The target is a type II toxin-antitoxin system HicB family antitoxin from Lactobacillus.

Target sequence: MIGWMVAYIIMKNYPVIAKEYDDDGHYFVVTSPNVQGMVVEGDTLDEAIEEASYDIADWFEVKGKIENAVDPSDWYLEDDEKLAYVPVNLINFYKKYGEAEEQ

Starting nanobody, numbered sequentially along the chain: QVQLVESGGGLVQPGGRLRLSCAASGFTSRIRRMQWYRQSPGTERELVAAILLRSGITDYGDSVKGRFTISRDNAKTTVYLEMNSLKPEDTATYYCSAYEGPTQYWGRGTQVTVSS

Co-folded model of the target and the binder:
Amino acid sequence: MIGWMVAYIIMKNYPVIAKEYDDDGHYFVVTSPNVQGMVVEGDTLDEAIEEASYDIADWFEVKGKIENAVDPSDWYLEDDEKLAYVPVNLINFYKKYGEAEEQ
Amino acid sequence: QVQLVESGGGLVQPGGRLRLSCAASGFTSRIRRMQWYRQSPGTERELVAAILLRSGITDYGDSVKGRFTISRDNAKTTVYLEMNSLKPEDTATYYCSAYEGPTQYWGRGTQVTVSS
């Protein structure tokens, strides 16, 4: 039985930084020090995480490589920032490139 | 029809500057974010800059950080890319992109050539 092993291979939890805003209604912004140029938002944290998941998956596909994030324990977080994890679906990466080595 | 129209590309010497514009029209729902990408022949496209239209929060690719600035004019649904200290490696077709829901739309692109 390989169910969770297959899920692990297809999915990758990727660390990001989430910040809540209330200056124009309520919303969340997600960024990552390791995904240069990614900035996404959602009206809920889950929505922002979903937006980030598509951006990170596309970023891997464009690079042609699945990169590991730098260990988030070294990240400096401001008082209004939180560590969050984005479940990134890699199925399209593997369809395009076949099985690839993780960084 | 959804349209993204880039302008402002051209030929410039190293160390020069250019300002790109991208006007968005024909969207039926709120656009949350717009981006600039670039691509040179034989390479994959590269995300250059992004901006959230609600907050004005930005991020940049490492290769352009400190040299390029993305900005917005929400009244015109337009974003700009101020490009300073241009280098030959910045030569590319620059594309504007925006999301409407899950769908990403692209402009036709504008050429930037940095050559001495």

All structures and binding effects described here come from prediction, and none has been measured.

## Step 1: R54L

With R54L in CDR2, the nanobody ranks lower than the starting design. Its Arg54 forms salt bridges with the target's Glu41 and Asp43, hydrogen bonds to the backbone of Asp24 and lies against Tyr27. Leucine still touches Tyr27 and makes a backbone hydrogen bond to Glu41, but it cannot pair with an acid. The pose shifts, and the new hydrogen bonds apparently do not repay the lost charge pairing.

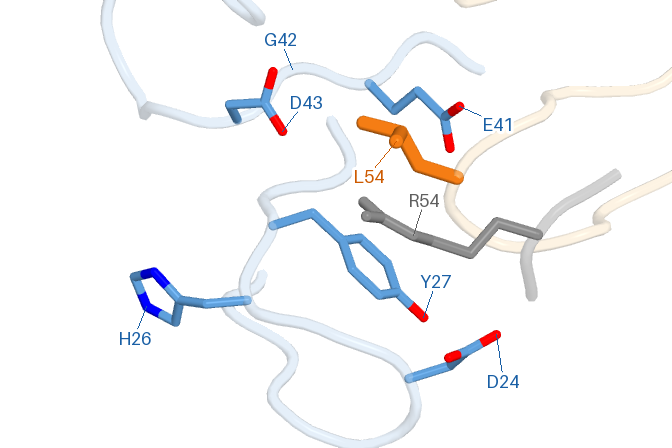
R54L beside the target's Asp24, Tyr27, Glu41 and Asp43, with the old side chain gray, the new one orange and target residues blue. These views use one predicted model apiece and draw its polar contacts as dashes; the discussion ignores those that don't recur across predictions.

## Step 2: L52R

L52R, also in CDR2, ranks far lower. The binder's Leu52 rests on the target's Val29, Val39, Val40 and Glu41, a largely hydrophobic patch. No reliable binding arrangement is predicted with arginine. A long, charged side chain probably sits poorly among the valines, even with an acid nearby.

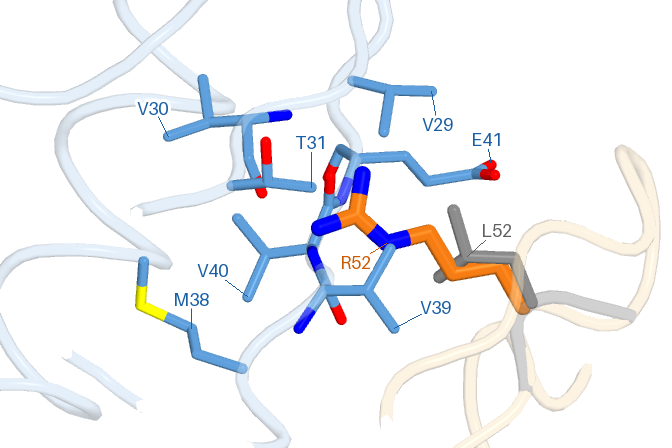
L52R overlaid on the earlier pose, near the target's Val29, Val39, Val40 and Glu41.

## Step 3: R33W

The CDR1 swap R33W ranks far lower. The binder's Arg33 lies against the target's Val40 and forms salt bridges with Glu51 and Asp55, both on a helix. Tryptophan is bulky, rigid and uncharged, which may explain why the variant has no dependable placement on the target.

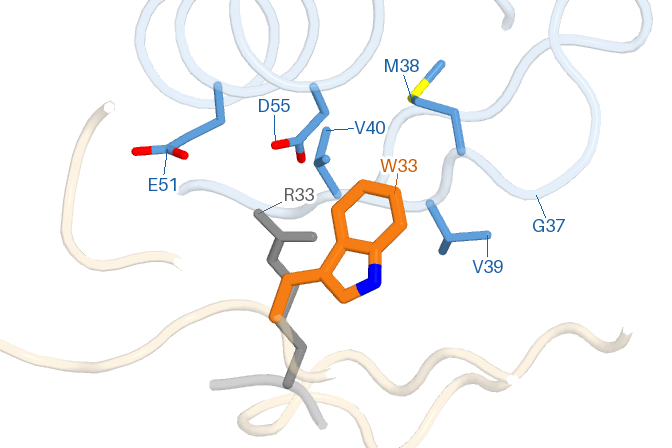
R33W with the target's Val40, Glu51 and Asp55.

## Step 4: R54M + D59K

Together, the CDR2 swaps R54M + D59K rank far lower. The binder's Met54 touches the target's Tyr27, Glu41, Gly42 and Asp43 but gives up arginine's salt bridges. Lys59 keeps the hydrogen bond that Asp59 makes to the backbone of the target's Gly37, while losing touch with Val39. The pose shifts, and the binder's Arg33 parts from the target's Glu51. Neither swap can be assigned the whole drop.

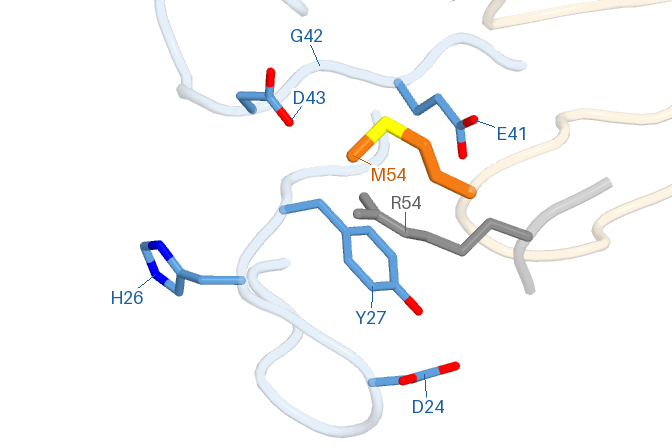
R54M with the target's Asp24, Tyr27, Glu41, Gly42 and Asp43.

## Step 5: D59H + Y99F

D59H + Y99F leaves the design ranking lower. The binder's His59 still touches the target's Gly37, but loses the hydrogen bond to it and the contact with Val39. In CDR3, Tyr99 only grazes the target's Asp55, and Phe99 only grazes Glu51. Salt bridges from the binder's Arg33 to the target's Glu51, and from Arg54 to Glu41, also disappear. The direct losses are at position 59, though the swaps' effects cannot be separated.

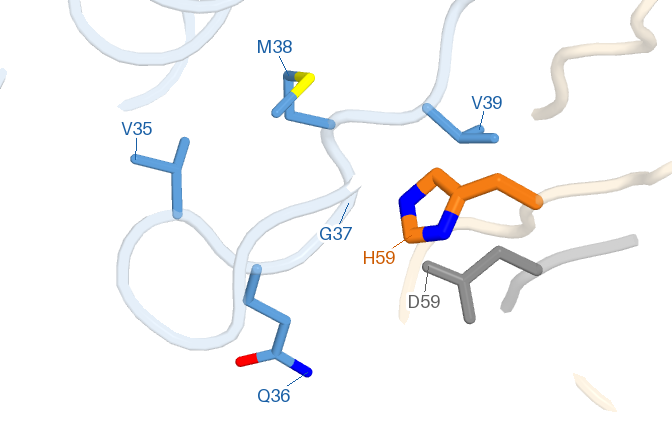
D59H with the target's Gln36, Gly37 and Val39.

## Step 6: I57L

I57L in CDR2 ranks about level with the starting design and is not kept. Leucine covers the target's Tyr21 and Val29 just as isoleucine does, so this hydrophobic spot seems to tolerate a change in branching. The binder's Arg54 loses its salt bridge to the target's Glu41, with no evident cost.

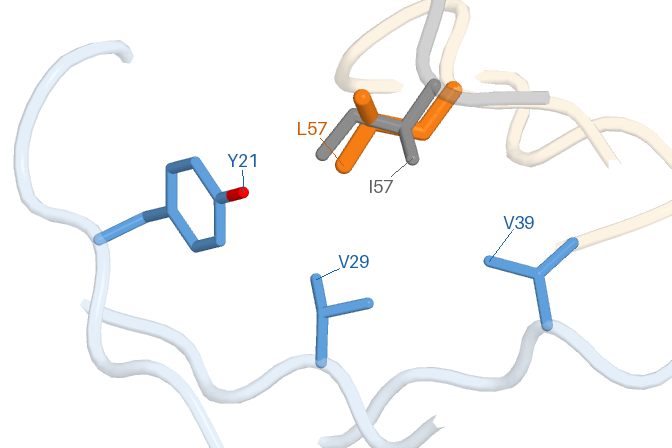
I57L with the target's Tyr21, Val29 and Val39.

## Step 7: D59L

On its own, D59L ranks lower. The binder's Leu59 preserves contact with the target's Gly37 and Val39, but its side chain cannot hydrogen bond to the Gly37 backbone. Again the binder's Arg33 and Arg54 lose their salt bridges to the target's Glu51 and Glu41, respectively. Filling the space seems insufficient, and aspartate's polar contact may help hold the wider interface in place.

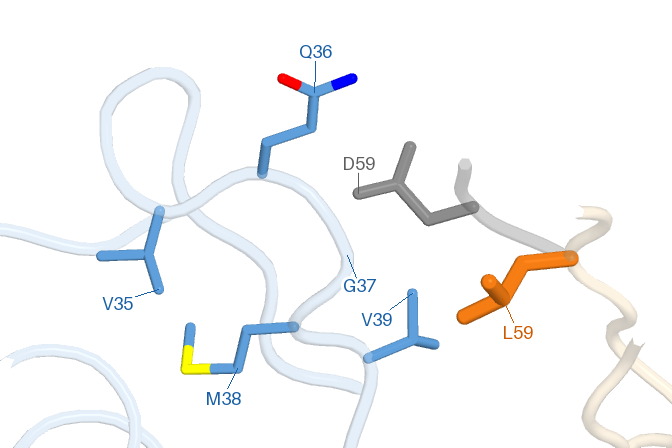
D59L with the target's Gln36, Gly37 and Val39.

## Step 8: L52D

The design ranks far lower with L52D, and no convincing complex is predicted. The swap replaces the binder's hydrophobic contact with the target's Val29, Val39 and Val40 by a short, charged group. Burying a carboxylate is costly, and the target's Glu41 is likely to repel it.

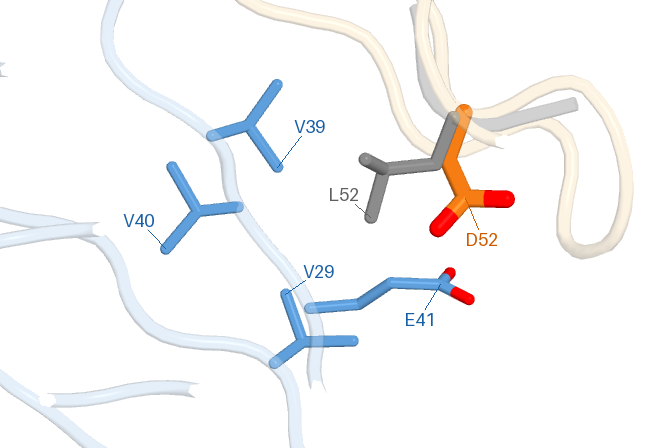
L52D overlaid on the earlier pose, near the target's Val29, Val39, Val40 and Glu41.

## Step 9: R32N

R32N in CDR1 ranks far lower. The binder's Arg32 runs along the target's Glu41 and forms salt bridges with Asp43 and Glu47. Asparagine is polar but shorter and neutral, so it probably cannot serve this acidic cluster. The variant's position on the target is left unresolved.

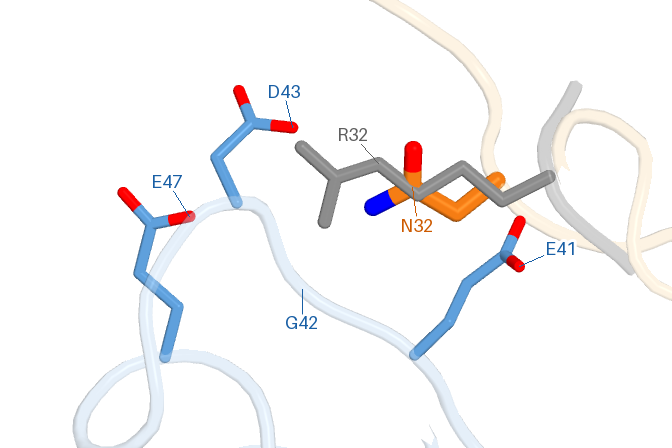
R32N with the target's Glu41, Asp43 and Glu47.

## Step 10: L52Y

L52Y ranks far lower, again without a trustworthy pose. Tyrosine offers ample nonpolar surface, but its ring and hydroxyl may not fit where the binder's Leu52 meets the target's valines. Together with arginine and aspartate, it suggests that both size and polarity matter here.

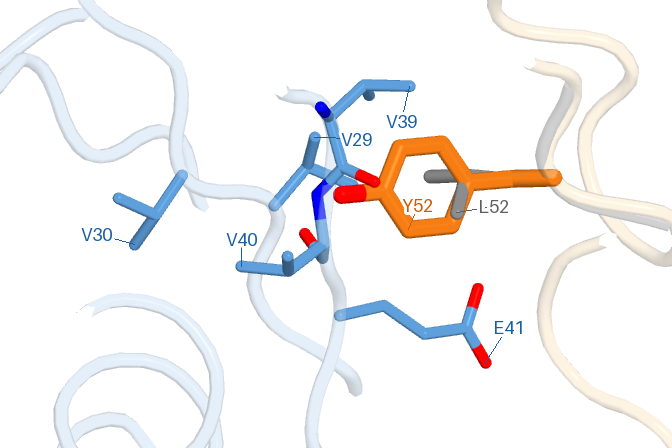
L52Y overlaid on the earlier pose, near the target's Val29, Val39, Val40 and Glu41.

## Step 11: D59T

A threonine swap, D59T, ranks lower. The binder's Thr59 touches the target's Val39, but neither contacts Gly37 nor bonds to its backbone. The binder's Leu47 also leaves Gly37, and its Arg33 and Arg45 lose salt bridges to the target's Glu51 and Asp58, respectively. Despite new backbone hydrogen bonds elsewhere, a small polar residue does not appear to replace aspartate.

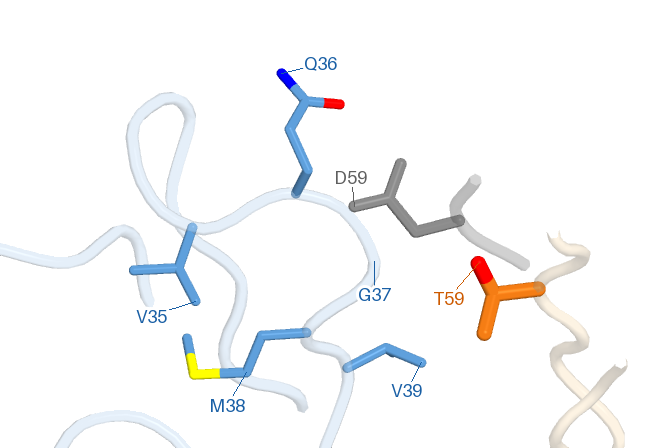
D59T with the target's Gln36, Gly37 and Val39.

## Step 12: T28E + T58K

T28E + T58K ranks higher and becomes the best design so far, so both swaps carry forward. Position 28 in CDR1 has no lasting contact with the target before or after, and position 58 in CDR2 only brushes the target's Val39 either way. The binder's Asp59 even loses its contact with Val39. The contacts do not explain the gain, and neither swap can be credited alone.

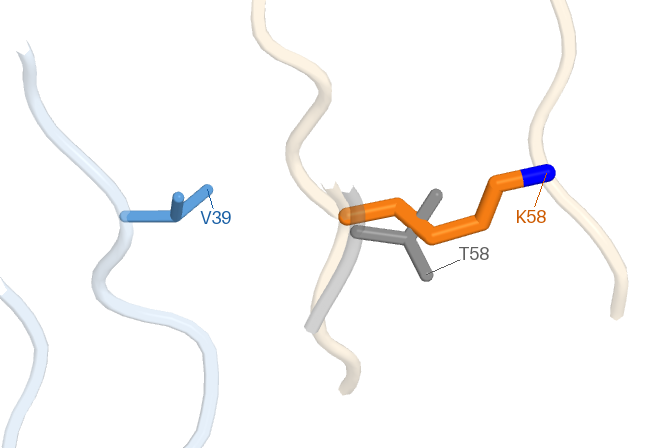
T58K with the target's Val39.

## Step 13: R54K

R54K ranks far lower than the new best design so far. The binder's Arg54 lies against the target's Asp24 and Tyr27 while bridging Glu41 and Asp43. Lysine retains the charge, yet yields no reliable pose. Arginine's longer reach and broad, flat guanidinium group may be needed to engage these acids together.

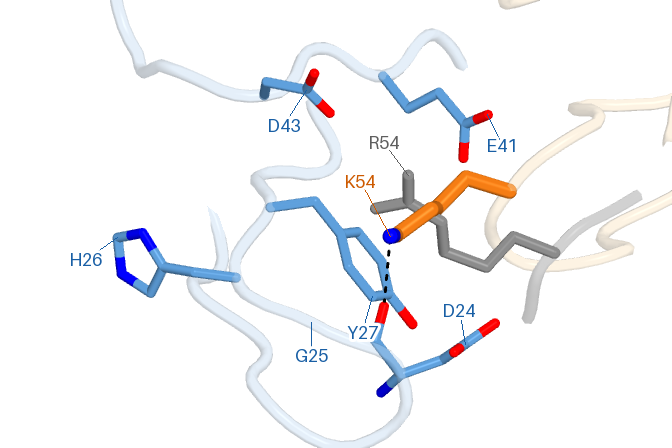
R54K with the target's Asp24, Tyr27, Glu41 and Asp43.

## Step 14: R32N + I57L

The pair R32N + I57L ranks far lower, and the complex cannot be placed with any certainty. The swaps remove the binder's Arg32, which pairs with the target's Asp43 and Glu47, and alter Ile57, which now touches Tyr21, Val29 and Val39. In the starting design, R32N alone caused a similar fall while I57L was neutral, making the loss of arginine the likelier cause.

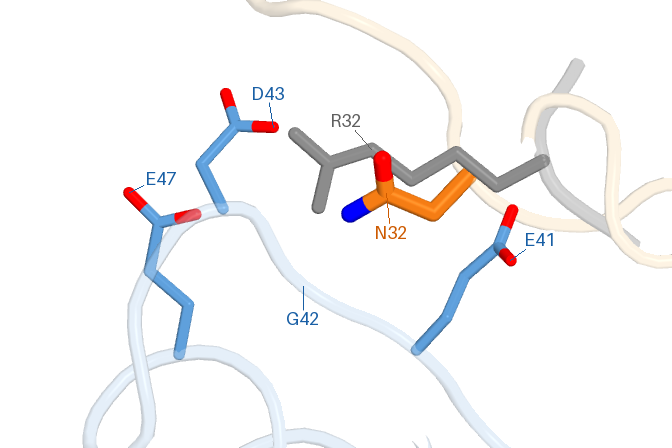
R32N with the target's Glu41, Asp43 and Glu47.

## Step 15: L52I + R54P

With L52I + R54P, the design ranks far lower and adopts a different pose. The binder's Ile52 leaves the valine patch for the target's Asp55, Asp58 and Trp59. Its Pro54 lies against the target's Glu51 and Asp55, away from arginine's former partners. Proline removes a charge and constrains the backbone, so it could be responsible, but isoleucine's effect is not isolated.

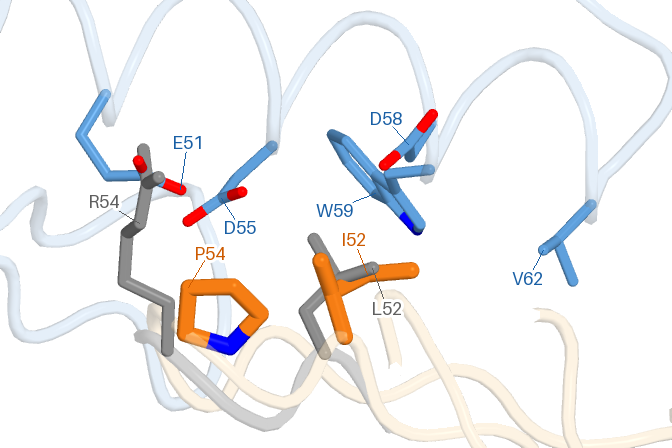
L52I + R54P near the target's Glu51, Asp55, Asp58 and Trp59, with the old binder overlaid on the new pose.

## Step 16: R33K

R33K ranks higher and joins T28E + T58K in the best design so far. The binder's Lys33 keeps the salt bridge to the target's Asp55 and gives up Glu51 and Val40. Instead it lies against Val39 and hydrogen bonds to that residue's backbone. The binder's Arg30 also gains a salt bridge to the target's Glu41. Unlike tryptophan, lysine preserves the positive charge, and its compact tip may fit better here than arginine's.

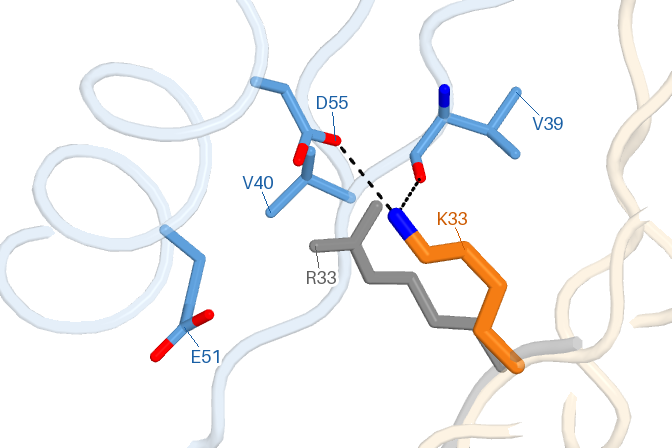
R33K with the target's Val39, Val40, Glu51 and Asp55.

## Step 17: S29F

S29F in CDR1 ranks far lower, although neither side chain holds a consistent contact with the target. The binder's Arg30 switches from the target's Glu41 to Asp43, and the binder's Glu44 loses a salt bridge to the target's Lys96. The large ring may disturb CDR1 indirectly, but the contacts leave the size of the drop unexplained.

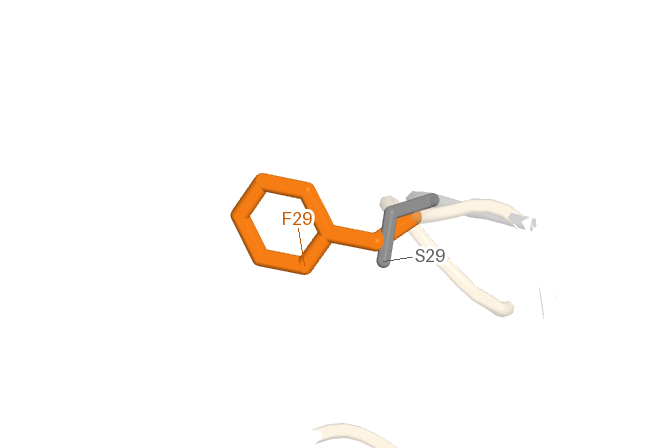
S29F with the old binder overlaid on the new pose and no target residue near enough to draw.

## Step 18: I57V

I57V ranks higher and is kept. The binder's smaller Val57 stays against the target's Val29, leaves Tyr21 and picks up Val39. The binder's Arg32 trades the target's Asp43 for Glu51, and the binder's Tyr99 now touches and hydrogen bonds to Glu51. Trimming one carbon may let the nanobody settle more favorably against the target's helix.

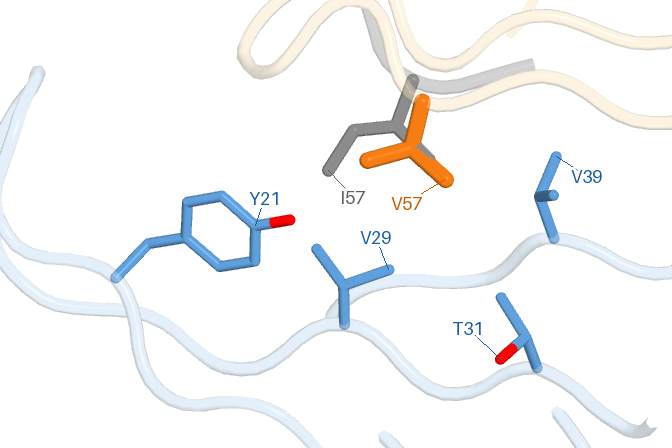
I57V with the target's Tyr21, Val29 and Val39.

## The resulting design

The best design overall carries T28E + R33K + I57V + T58K. It ranks far higher than the start, and its interface is predicted with confidence.

Final sequence: QVQLVESGGGLVQPGGRLRLSCAASGFESRIRKMQWYRQSPGTERELVAAILLRSGVKDYGDSVKGRFTISRDNAKTTVYLEMNSLKPEDTATYYCSAYEGPTQYWGRGTQVTVSS

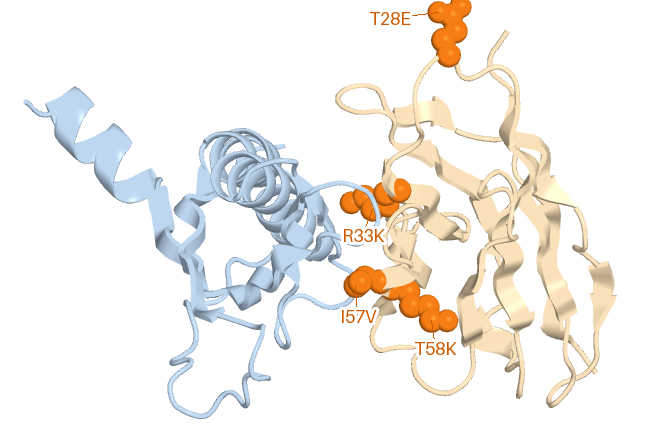
The final complex, with the target pale blue, the binder pale orange and side chains that differ from the start as orange spheres.

## What this target wants

The predictions favor a compact hydrophobic contact flanked by positive charges. The binder's Leu52 and Val57 cover the target's Val29 and Val39, with Leu52 also reaching Val40. Position 52 does best with leucine, while position 57 accepts isoleucine or leucine and prefers valine.

Among the binder's basic residues, Arg54 pairs with the target's Glu41 and Asp43, Arg32 with Glu47 and Glu51, Lys33 with Asp55, and Arg30 with Glu41. Arginine and lysine are not interchangeable: arginine is favored at 54 and lysine at 33. The binder's Asp59 and the backbone of its Tyr60 hydrogen bond to the target's Gly37, and the binder's Tyr99 bonds to Glu51.

The predictions argue against charged or aromatic side chains at binder position 52, removing the positive charge at 32, 33 or 54, and replacing Asp59. They also disfavor a bulky ring at 29, even though that position makes no lasting contact with the target.